# Fitting a nanobody to a bacterial multidrug transporter

This site on a bacterial multidrug transporter posed a mixed chemical problem. Its helices set carboxylates and a lysine beside greasy side chains, and a neighbouring loop offered bare backbone. A binder had to cover the hydrophobic surface without stranding polar groups. All structures and binding effects here were inferred by computation, not observed.

Target sequence (possibly a single domain): MDMTKILYLGTHGTDDPTRASMPFHMALGAVEGGHAAEINLAGDAVVCIQDKIIESIKGVGMPSLKELMENILNEKVPIYI

Starting nanobody: QVQLVESGGGLVQAGGSLRLSCAASRRDSSLLSSAWFRQAPGKEREFVAKISSATGRTTYGDSVKGRFTISRDNAEYLVYLQMDSLKPEDTAVYYCAAEGPRTRGGRVIGEDYWGQGTQVTVSS

The two are predicted to dock like this:
Amino acid sequence: MDMTKILYLGTHGTDDPTRASMPFHMALGAVEGGHAAEINLAGDAVVCIQDKIIESIKGVGMPSLKELMENILNEKVPIYI
Amino acid sequence: QVQLVESGGGLVQAGGSLRLSCAASRRDSSLLSSAWFRQAPGKEREFVAKISSATGRTTYGDSVKGRFTISRDNAEYLVYLQMDSLKPEDTAVYYCAAEGPRTRGGRVIGEDYWGQGTQVTVSS
């Protein structure tokens, strides 16, 4: 049984939409690769769970935070703050 | 804290049409997906349709595909279910459902929200 678990730390919010999105995007990639993933949000990243912030963040070359959050919740990836 | 309220149910003859609406009590909430389910007496709740807030992608249950259309307002305040070519078998209580993020004890989870339901009766 593969028990690999990867923790992704988010530290950005509206200050940097691309970096704000990266922990969510990478966590989904890890799940696609067959790993367990978790996300920890600290500092400015804590705002990424607010409704208005979720609606507003879009990083370069990746889906919107809204789409990422939908997928994270569907995959049951834990998010800690 | 989000409450969903359905409207538009009623009595309609077979072959007719009806449009259901679902409104959220808090308009600033980020609902990630919205769906319709239905339950006829003595049966289990059945999936009808789903729409993603982020992508607009829709999914339908096999029994309603081609006859029902789910849509939502661009401002994400209302979700609709257009029901065409109605059959007596569509008679049921229709429920609006949605999922959004919620923080609980330092953790963010997907929270499911349900409306009270609206009766749709299709007579032959």

Numbering is sequential along each chain, with no antibody scheme applied. Initially, the nanobody's CDR1 met the target's Asp51, Glu55, Met69 and Glu70, while CDR2 lay against target Lys66, Glu67 and Glu70. CDR3 touched target Ile49 and Ile54 and ran along the Ile79 to Ile81 loop. Every change below was made in the binder.

## Step 1: A54D

With A54D, the binder's predicted engagement with the target was severely impaired. Ala54 in CDR2 had rested against the target's Lys66 and Glu67. The variant gave no reliable pose, but a carboxylate beside Glu67 may have cost more than the lysine could repay.

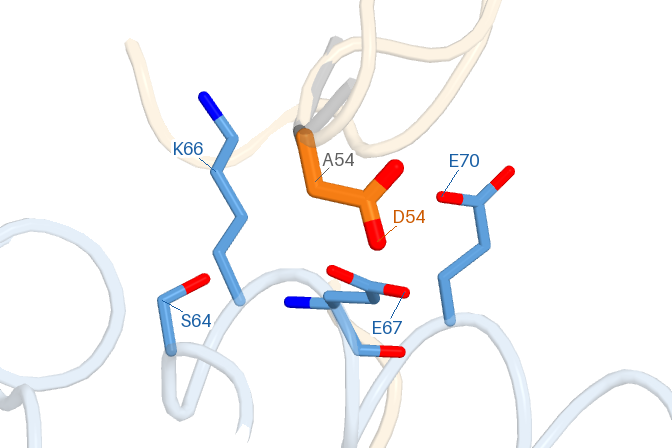
A54D overlaid on the earlier pose near target Lys66 and Glu67, with the old side chain gray, the new one orange and target residues blue. These views use one predicted model apiece and draw its polar contacts as dashes; the text goes by what most predictions agree on, which may be fewer bonds.

## Step 2: A54E

When introduced instead, A54E greatly weakened predicted binding. Again no dependable pose emerged. Extra reach did not rescue the acid, suggesting that negative charge, added bulk or both suited this spot poorly. Ala54 stayed.

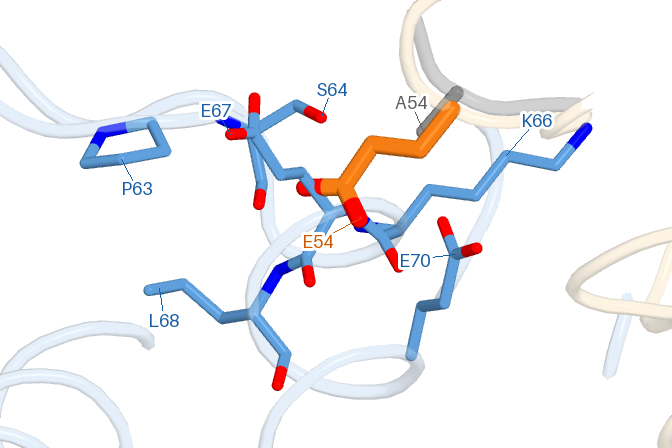
A54E overlaid on the earlier pose near target Lys66, Glu67 and Glu70.

## Step 3: S30T

S30T was a probable improvement against this target. Ser30 in CDR1 had hydrogen-bonded to target Glu55 and, through its own backbone, to target Asp51. Threonine kept the Glu55 bond and the packing on Asp51, but now bonded to Asp51's backbone. Its branching methyl may have steadied the hydroxyl between these partners. This became the best design so far.

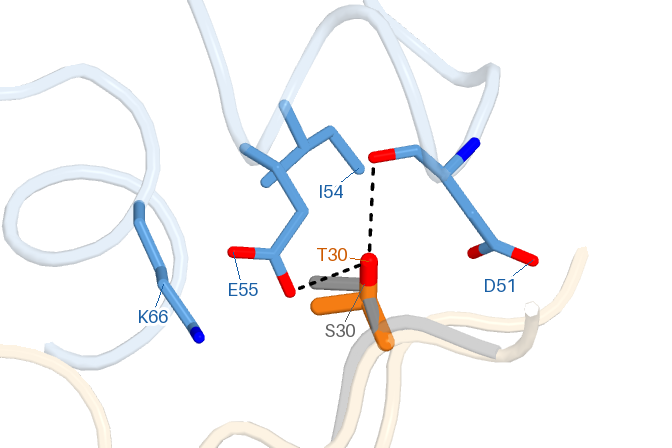
S30T beside target Asp51, Ile54 and Glu55.

## Step 4: L32I and G106W

Engineered into the best design so far, L32I and G106W loosened predicted binding sharply. Leu32 in CDR1 had packed against target Met69 and Glu70, whereas isoleucine touched Glu70 and Leu73. Trp106 in CDR3 kept glycine's backbone bond to target Ile81, its ring adding no contact.

Binder Thr30 traded its bond to target Glu55 for another to Asp51, and binder Pro101 moved from target Ile54 to Met69 and Leu73. The loops apparently resettled less favorably, though either change could have been responsible. Both were dropped.

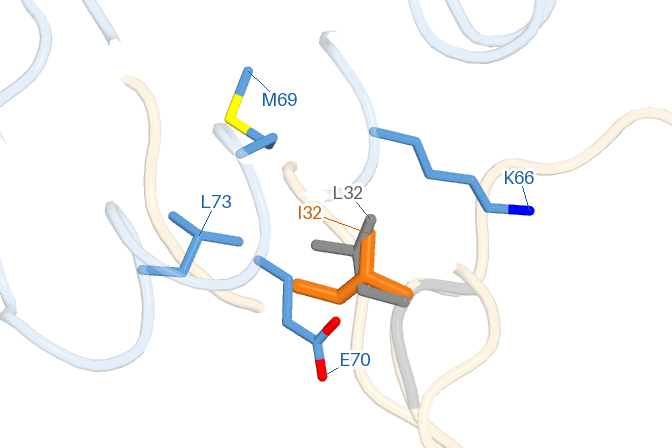
L32I among target Met69, Glu70 and Leu73.

## Step 5: P101L

P101L probably made a worse binder. Pro101 in CDR3 had covered target Ile54. Leucine lay against target Met69 and Leu73 instead, and binder Leu32 also reached Leu73. The new hydrophobic contacts perhaps failed to make up for losing Ile54 and proline's rigidity, so proline stayed.

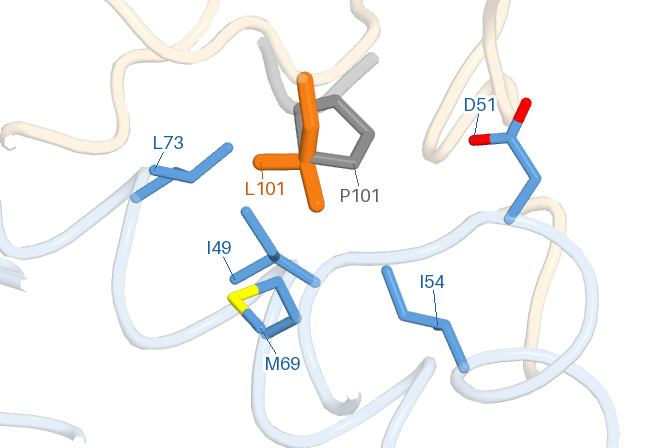
P101L near target Ile54, Met69 and Leu73.

## Step 6: T30K

Taking on T30K was expected to impair engagement badly. Lysine looks attractive beside two acids, yet it only leaned on target Asp51, forming no salt bridge and losing threonine's hydrogen bonds there and at Glu55. Binder Pro101 also slid from target Ile54 to Leu73. A short hydroxyl seemed more useful than a long positive side chain, and Thr30 was kept.

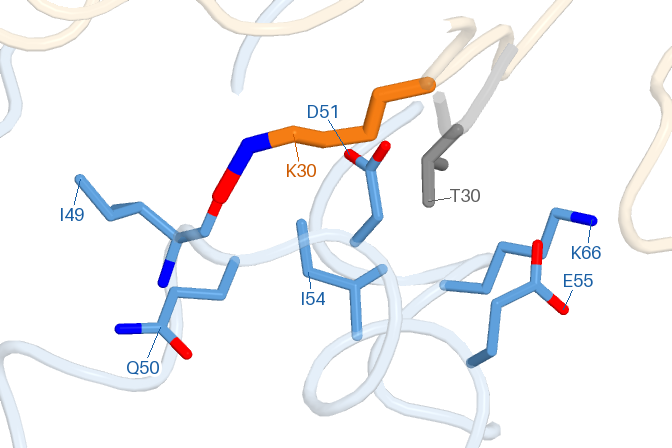
T30K beside target Asp51 and Glu55.

## Step 7: S29Y and R107Q

Introduced together, S29Y and R107Q improved predicted binding. Tyr29 in CDR1 only grazed target Asp51, as serine had, and Gln107 in CDR3 packed against target Tyr80, as arginine had.

The gains appeared elsewhere: binder Arg102 formed a salt bridge with target Asp51, and binder Pro101 added target Met69. A subtle repositioning of CDR3 could explain this, but neither change could be credited alone. Both were carried forward in the new best design so far.

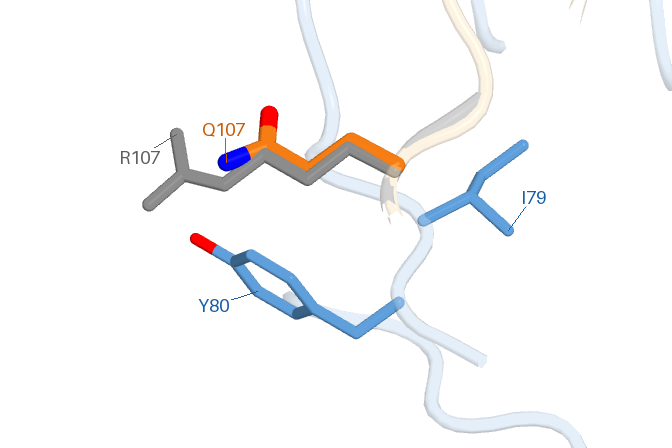
R107Q beside target Ile79 and Tyr80.

## Step 8: L32F and G110F

L32F with G110F was a probable major impairment. Binder Leu32 had fitted against target Met69 and Glu70, while Gly110 in CDR3 had only brushed target Leu73. The variant could not be placed confidently. Either ring might have crowded this helix, and neither was retained.

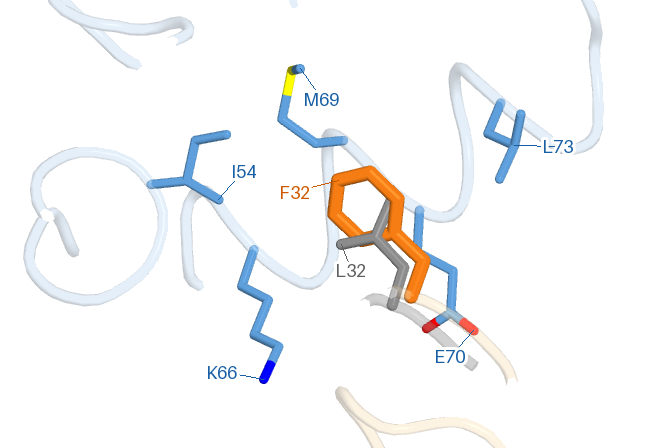
L32F near target Met69, Glu70 and Leu73.

## Step 9: Y29W and S33P

Built into the best design so far, Y29W and S33P greatly loosened modelled binding. These CDR1 positions had scarcely touched target Asp51 and Glu70, respectively, and no trustworthy pose remained, so contacts explained little. Proline's constrained backbone or tryptophan's bulk may have distorted the loop carrying binder Thr30 and Leu32. The pair was discarded.

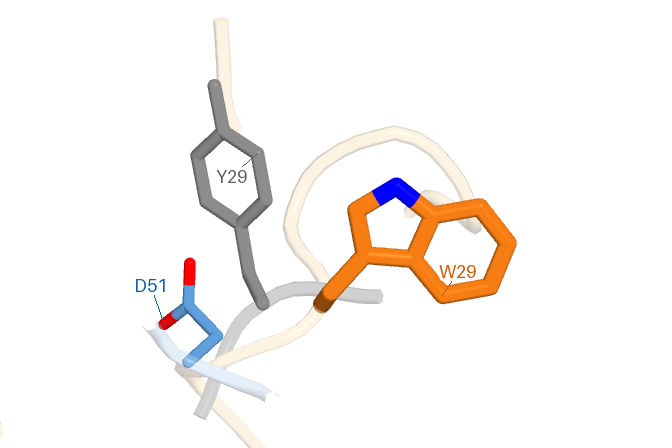
Y29W overlaid on the earlier pose near target Asp51.

## Step 10: D28K and G110F

D28K plus G110F probably gave a much worse binder. Asp28 in CDR1 had sat at the fringe of target Asp51, so reversing its charge looked reasonable, but no reliable pose resulted. Phe110 was shared with step 8 and might have clashed near target Leu73, although it was never tested alone. Neither change was kept.

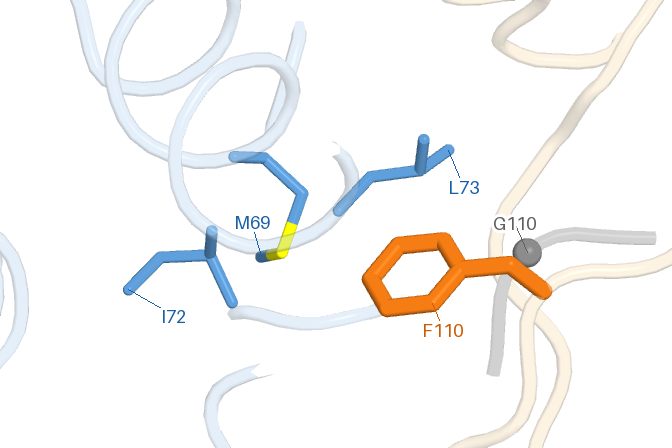
G110F near target Met69, Ile72 and Leu73.

## Step 11: L32Y

With L32Y alone, predicted engagement fell steeply. Leucine's packing on target Met69 and Glu70 gave way to an uncertain pose. This time the loss belonged to position 32, where a rigid, hydroxyl-tipped ring presumably fitted less well than a compact aliphatic group. Leucine stayed.

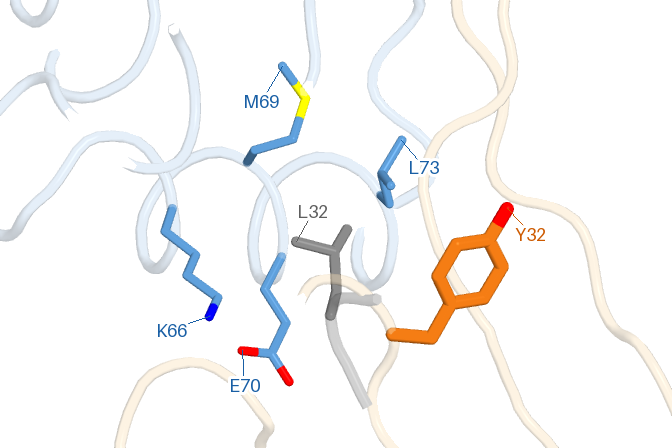
L32Y among target Lys66, Met69, Glu70 and Leu73.

## Step 12: L32D and Q107L

When combined, L32D and Q107L severely impaired predicted binding, leaving no dependable pose. Aspartate would have removed hydrophobic cover from target Met69 and put negative charge beside Glu70. That made it the likelier culprit, though leucine's effect on the binder's contact with target Tyr80 could not be separated. Both were rejected.

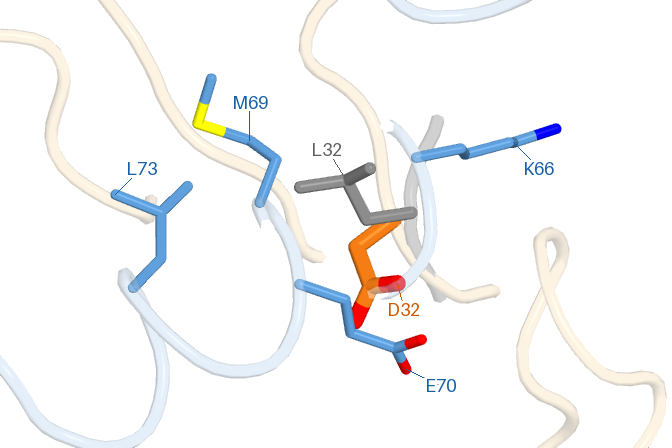
L32D overlaid on the earlier pose near target Met69 and Glu70.

## Step 13: T55S and R102Y

T55S with R102Y was a probable large setback. Thr55 in CDR2 had packed against target Glu67, and Arg102 in CDR3 had paired with target Asp51. Serine lacks the methyl and tyrosine the charge, so either loss could explain why no convincing pose emerged. The best design so far stood.

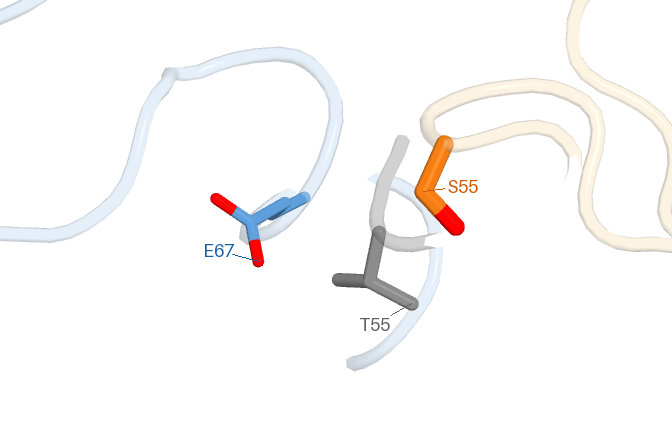
T55S beside target Glu67.

## Step 14: T30H and R102N

Engineered in together, T30H and R102N loosened predicted binding. His30 still touched target Asp51 but lost threonine's hydrogen bonds to it and to Glu55. Asn102 found no lasting partner to replace arginine's salt bridge.

Binder Ser53 and Ala54 gained hydrogen bonds to target Glu70, but Ser53 let go of target Lys66, Leu32 of target Met69, and Pro101 of target Ile54. The new bonds apparently could not offset these losses, and the pair was dropped.

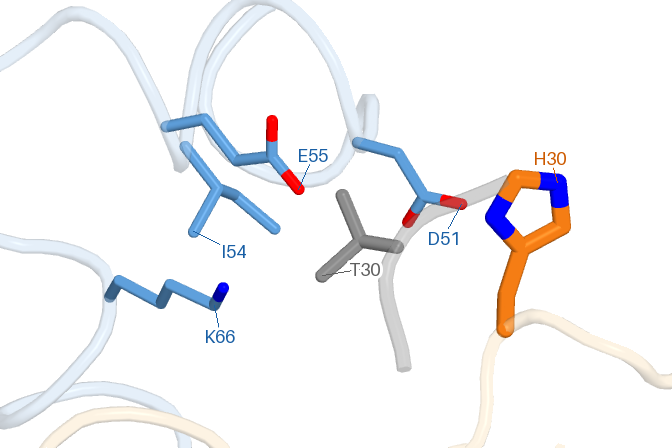
T30H near target Asp51, Ile54 and Glu55.

## Step 15: S52N

S52N probably made a far worse binder. Ser52 in CDR2 had hydrogen-bonded to target Glu70, which the longer asparagine hardly touched. Binder Ser53 lost its bond to target Lys66, and binder Glu99 ended up near the like-charged Glu70. Serine's short reach seemed to matter, and it was retained.

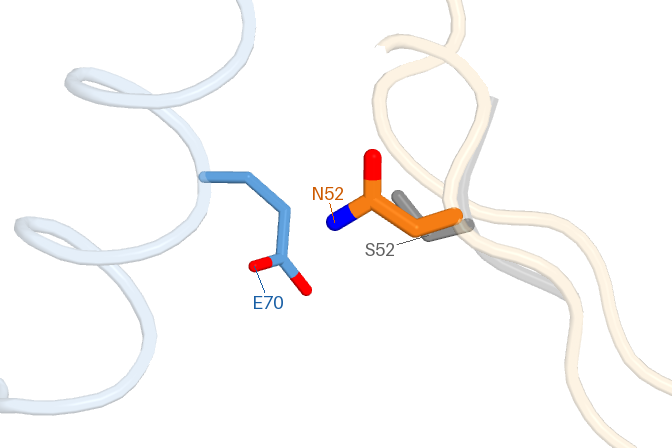
S52N beside target Glu70.

## Step 16: D28N and T55A

Taking on D28N and T55A was expected to impair engagement heavily. Binder Asp28 had made only marginal contact with target Asp51, whereas alanine would have trimmed binder Thr55's packing on target Glu67. With no reliable pose, and both positions changed only in pairs, the cause remained open. Neither change was kept.

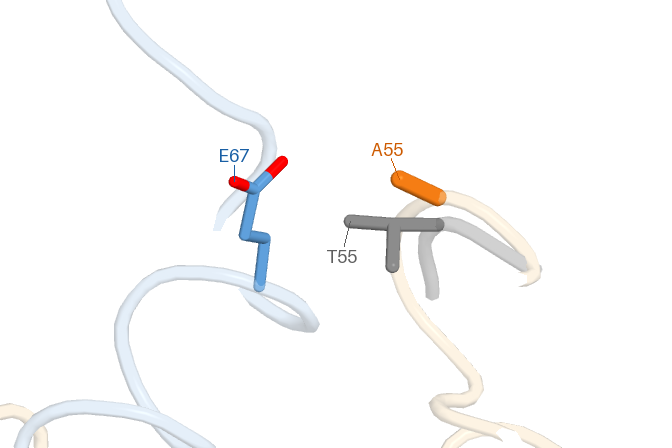
T55A overlaid on the earlier pose beside target Glu67.

## Step 17: T30H and R102Y

Introduced as a pair, T30H and R102Y greatly reduced predicted binding and left no confident placement. Both of the binder's main partners for target Asp51 had been replaced. The variant differed from step 14 only at position 102 and fared worse, suggesting that tyrosine's bulk added to the cost of losing the charge. It was discarded.

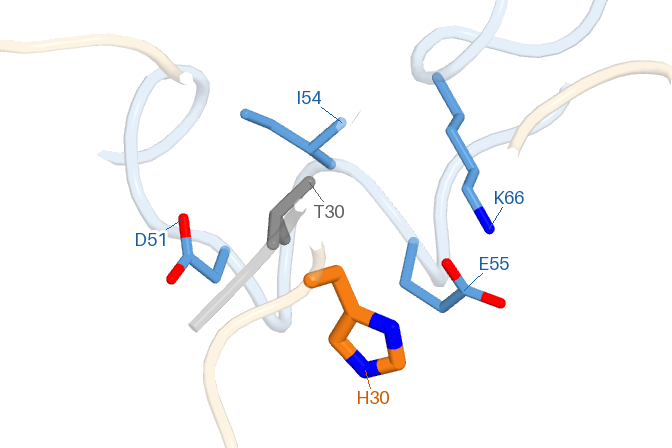
T30H beside target Asp51, Glu55 and Lys66.

## The resulting design

The best design overall came from step 7 and carried S29Y, S30T and R107Q. It was predicted to bind far better than the starting nanobody, with moderate confidence in the modelled interface.

Final sequence: QVQLVESGGGLVQAGGSLRLSCAASRRDYTLLSSAWFRQAPGKEREFVAKISSATGRTTYGDSVKGRFTISRDNAEYLVYLQMDSLKPEDTAVYYCAAEGPRTRGGQVIGEDYWGQGTQVTVSS

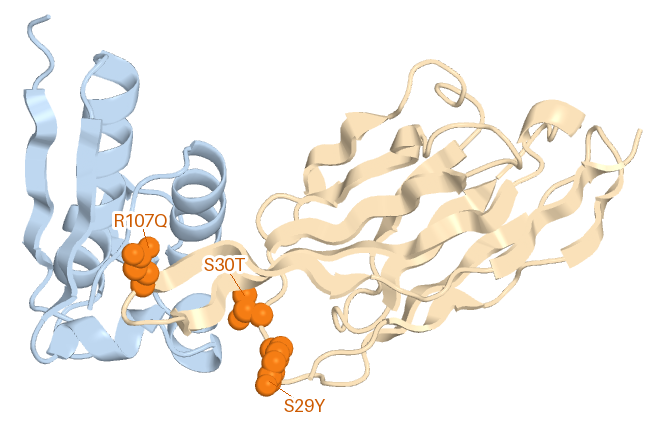
The whole final complex, with the target pale blue, the binder pale orange and side chains that differ from the start as orange spheres.

## What this target wants

At the target's Asp51 and Glu55, the predictions favored threonine at binder position 30, with Arg102 supplying a salt bridge to Asp51. Along the target's Lys66 to Glu70 stretch, they favored small CDR2 residues: Ser52 bonding to Glu70, Ser53 to Lys66, and Ala54 and Thr55 packing against Glu67.

The hydrophobic surface was best served by binder Leu32 on target Met69 and Pro101 on target Ile54 and Met69. Binder Gly106 and Val108 paired backbones with target Ile81 and Ile79, with Val108 also covering target Ile49 and Gln107 resting on target Tyr80. Binder framework Arg72 remained near the like-charged target Lys66, an untested possible liability.

The predictions argued against acids at binder position 54, lysine at 30, tyrosine at 32, asparagine at 52 and leucine at 101. Phe110 and replacements for Thr55 or Arg102 were suspect too, though only tried in pairs. Overall, they favored compact, well-placed hydrogen bonders and snug aliphatic packing, with new bulk or charge kept out of the close contacts.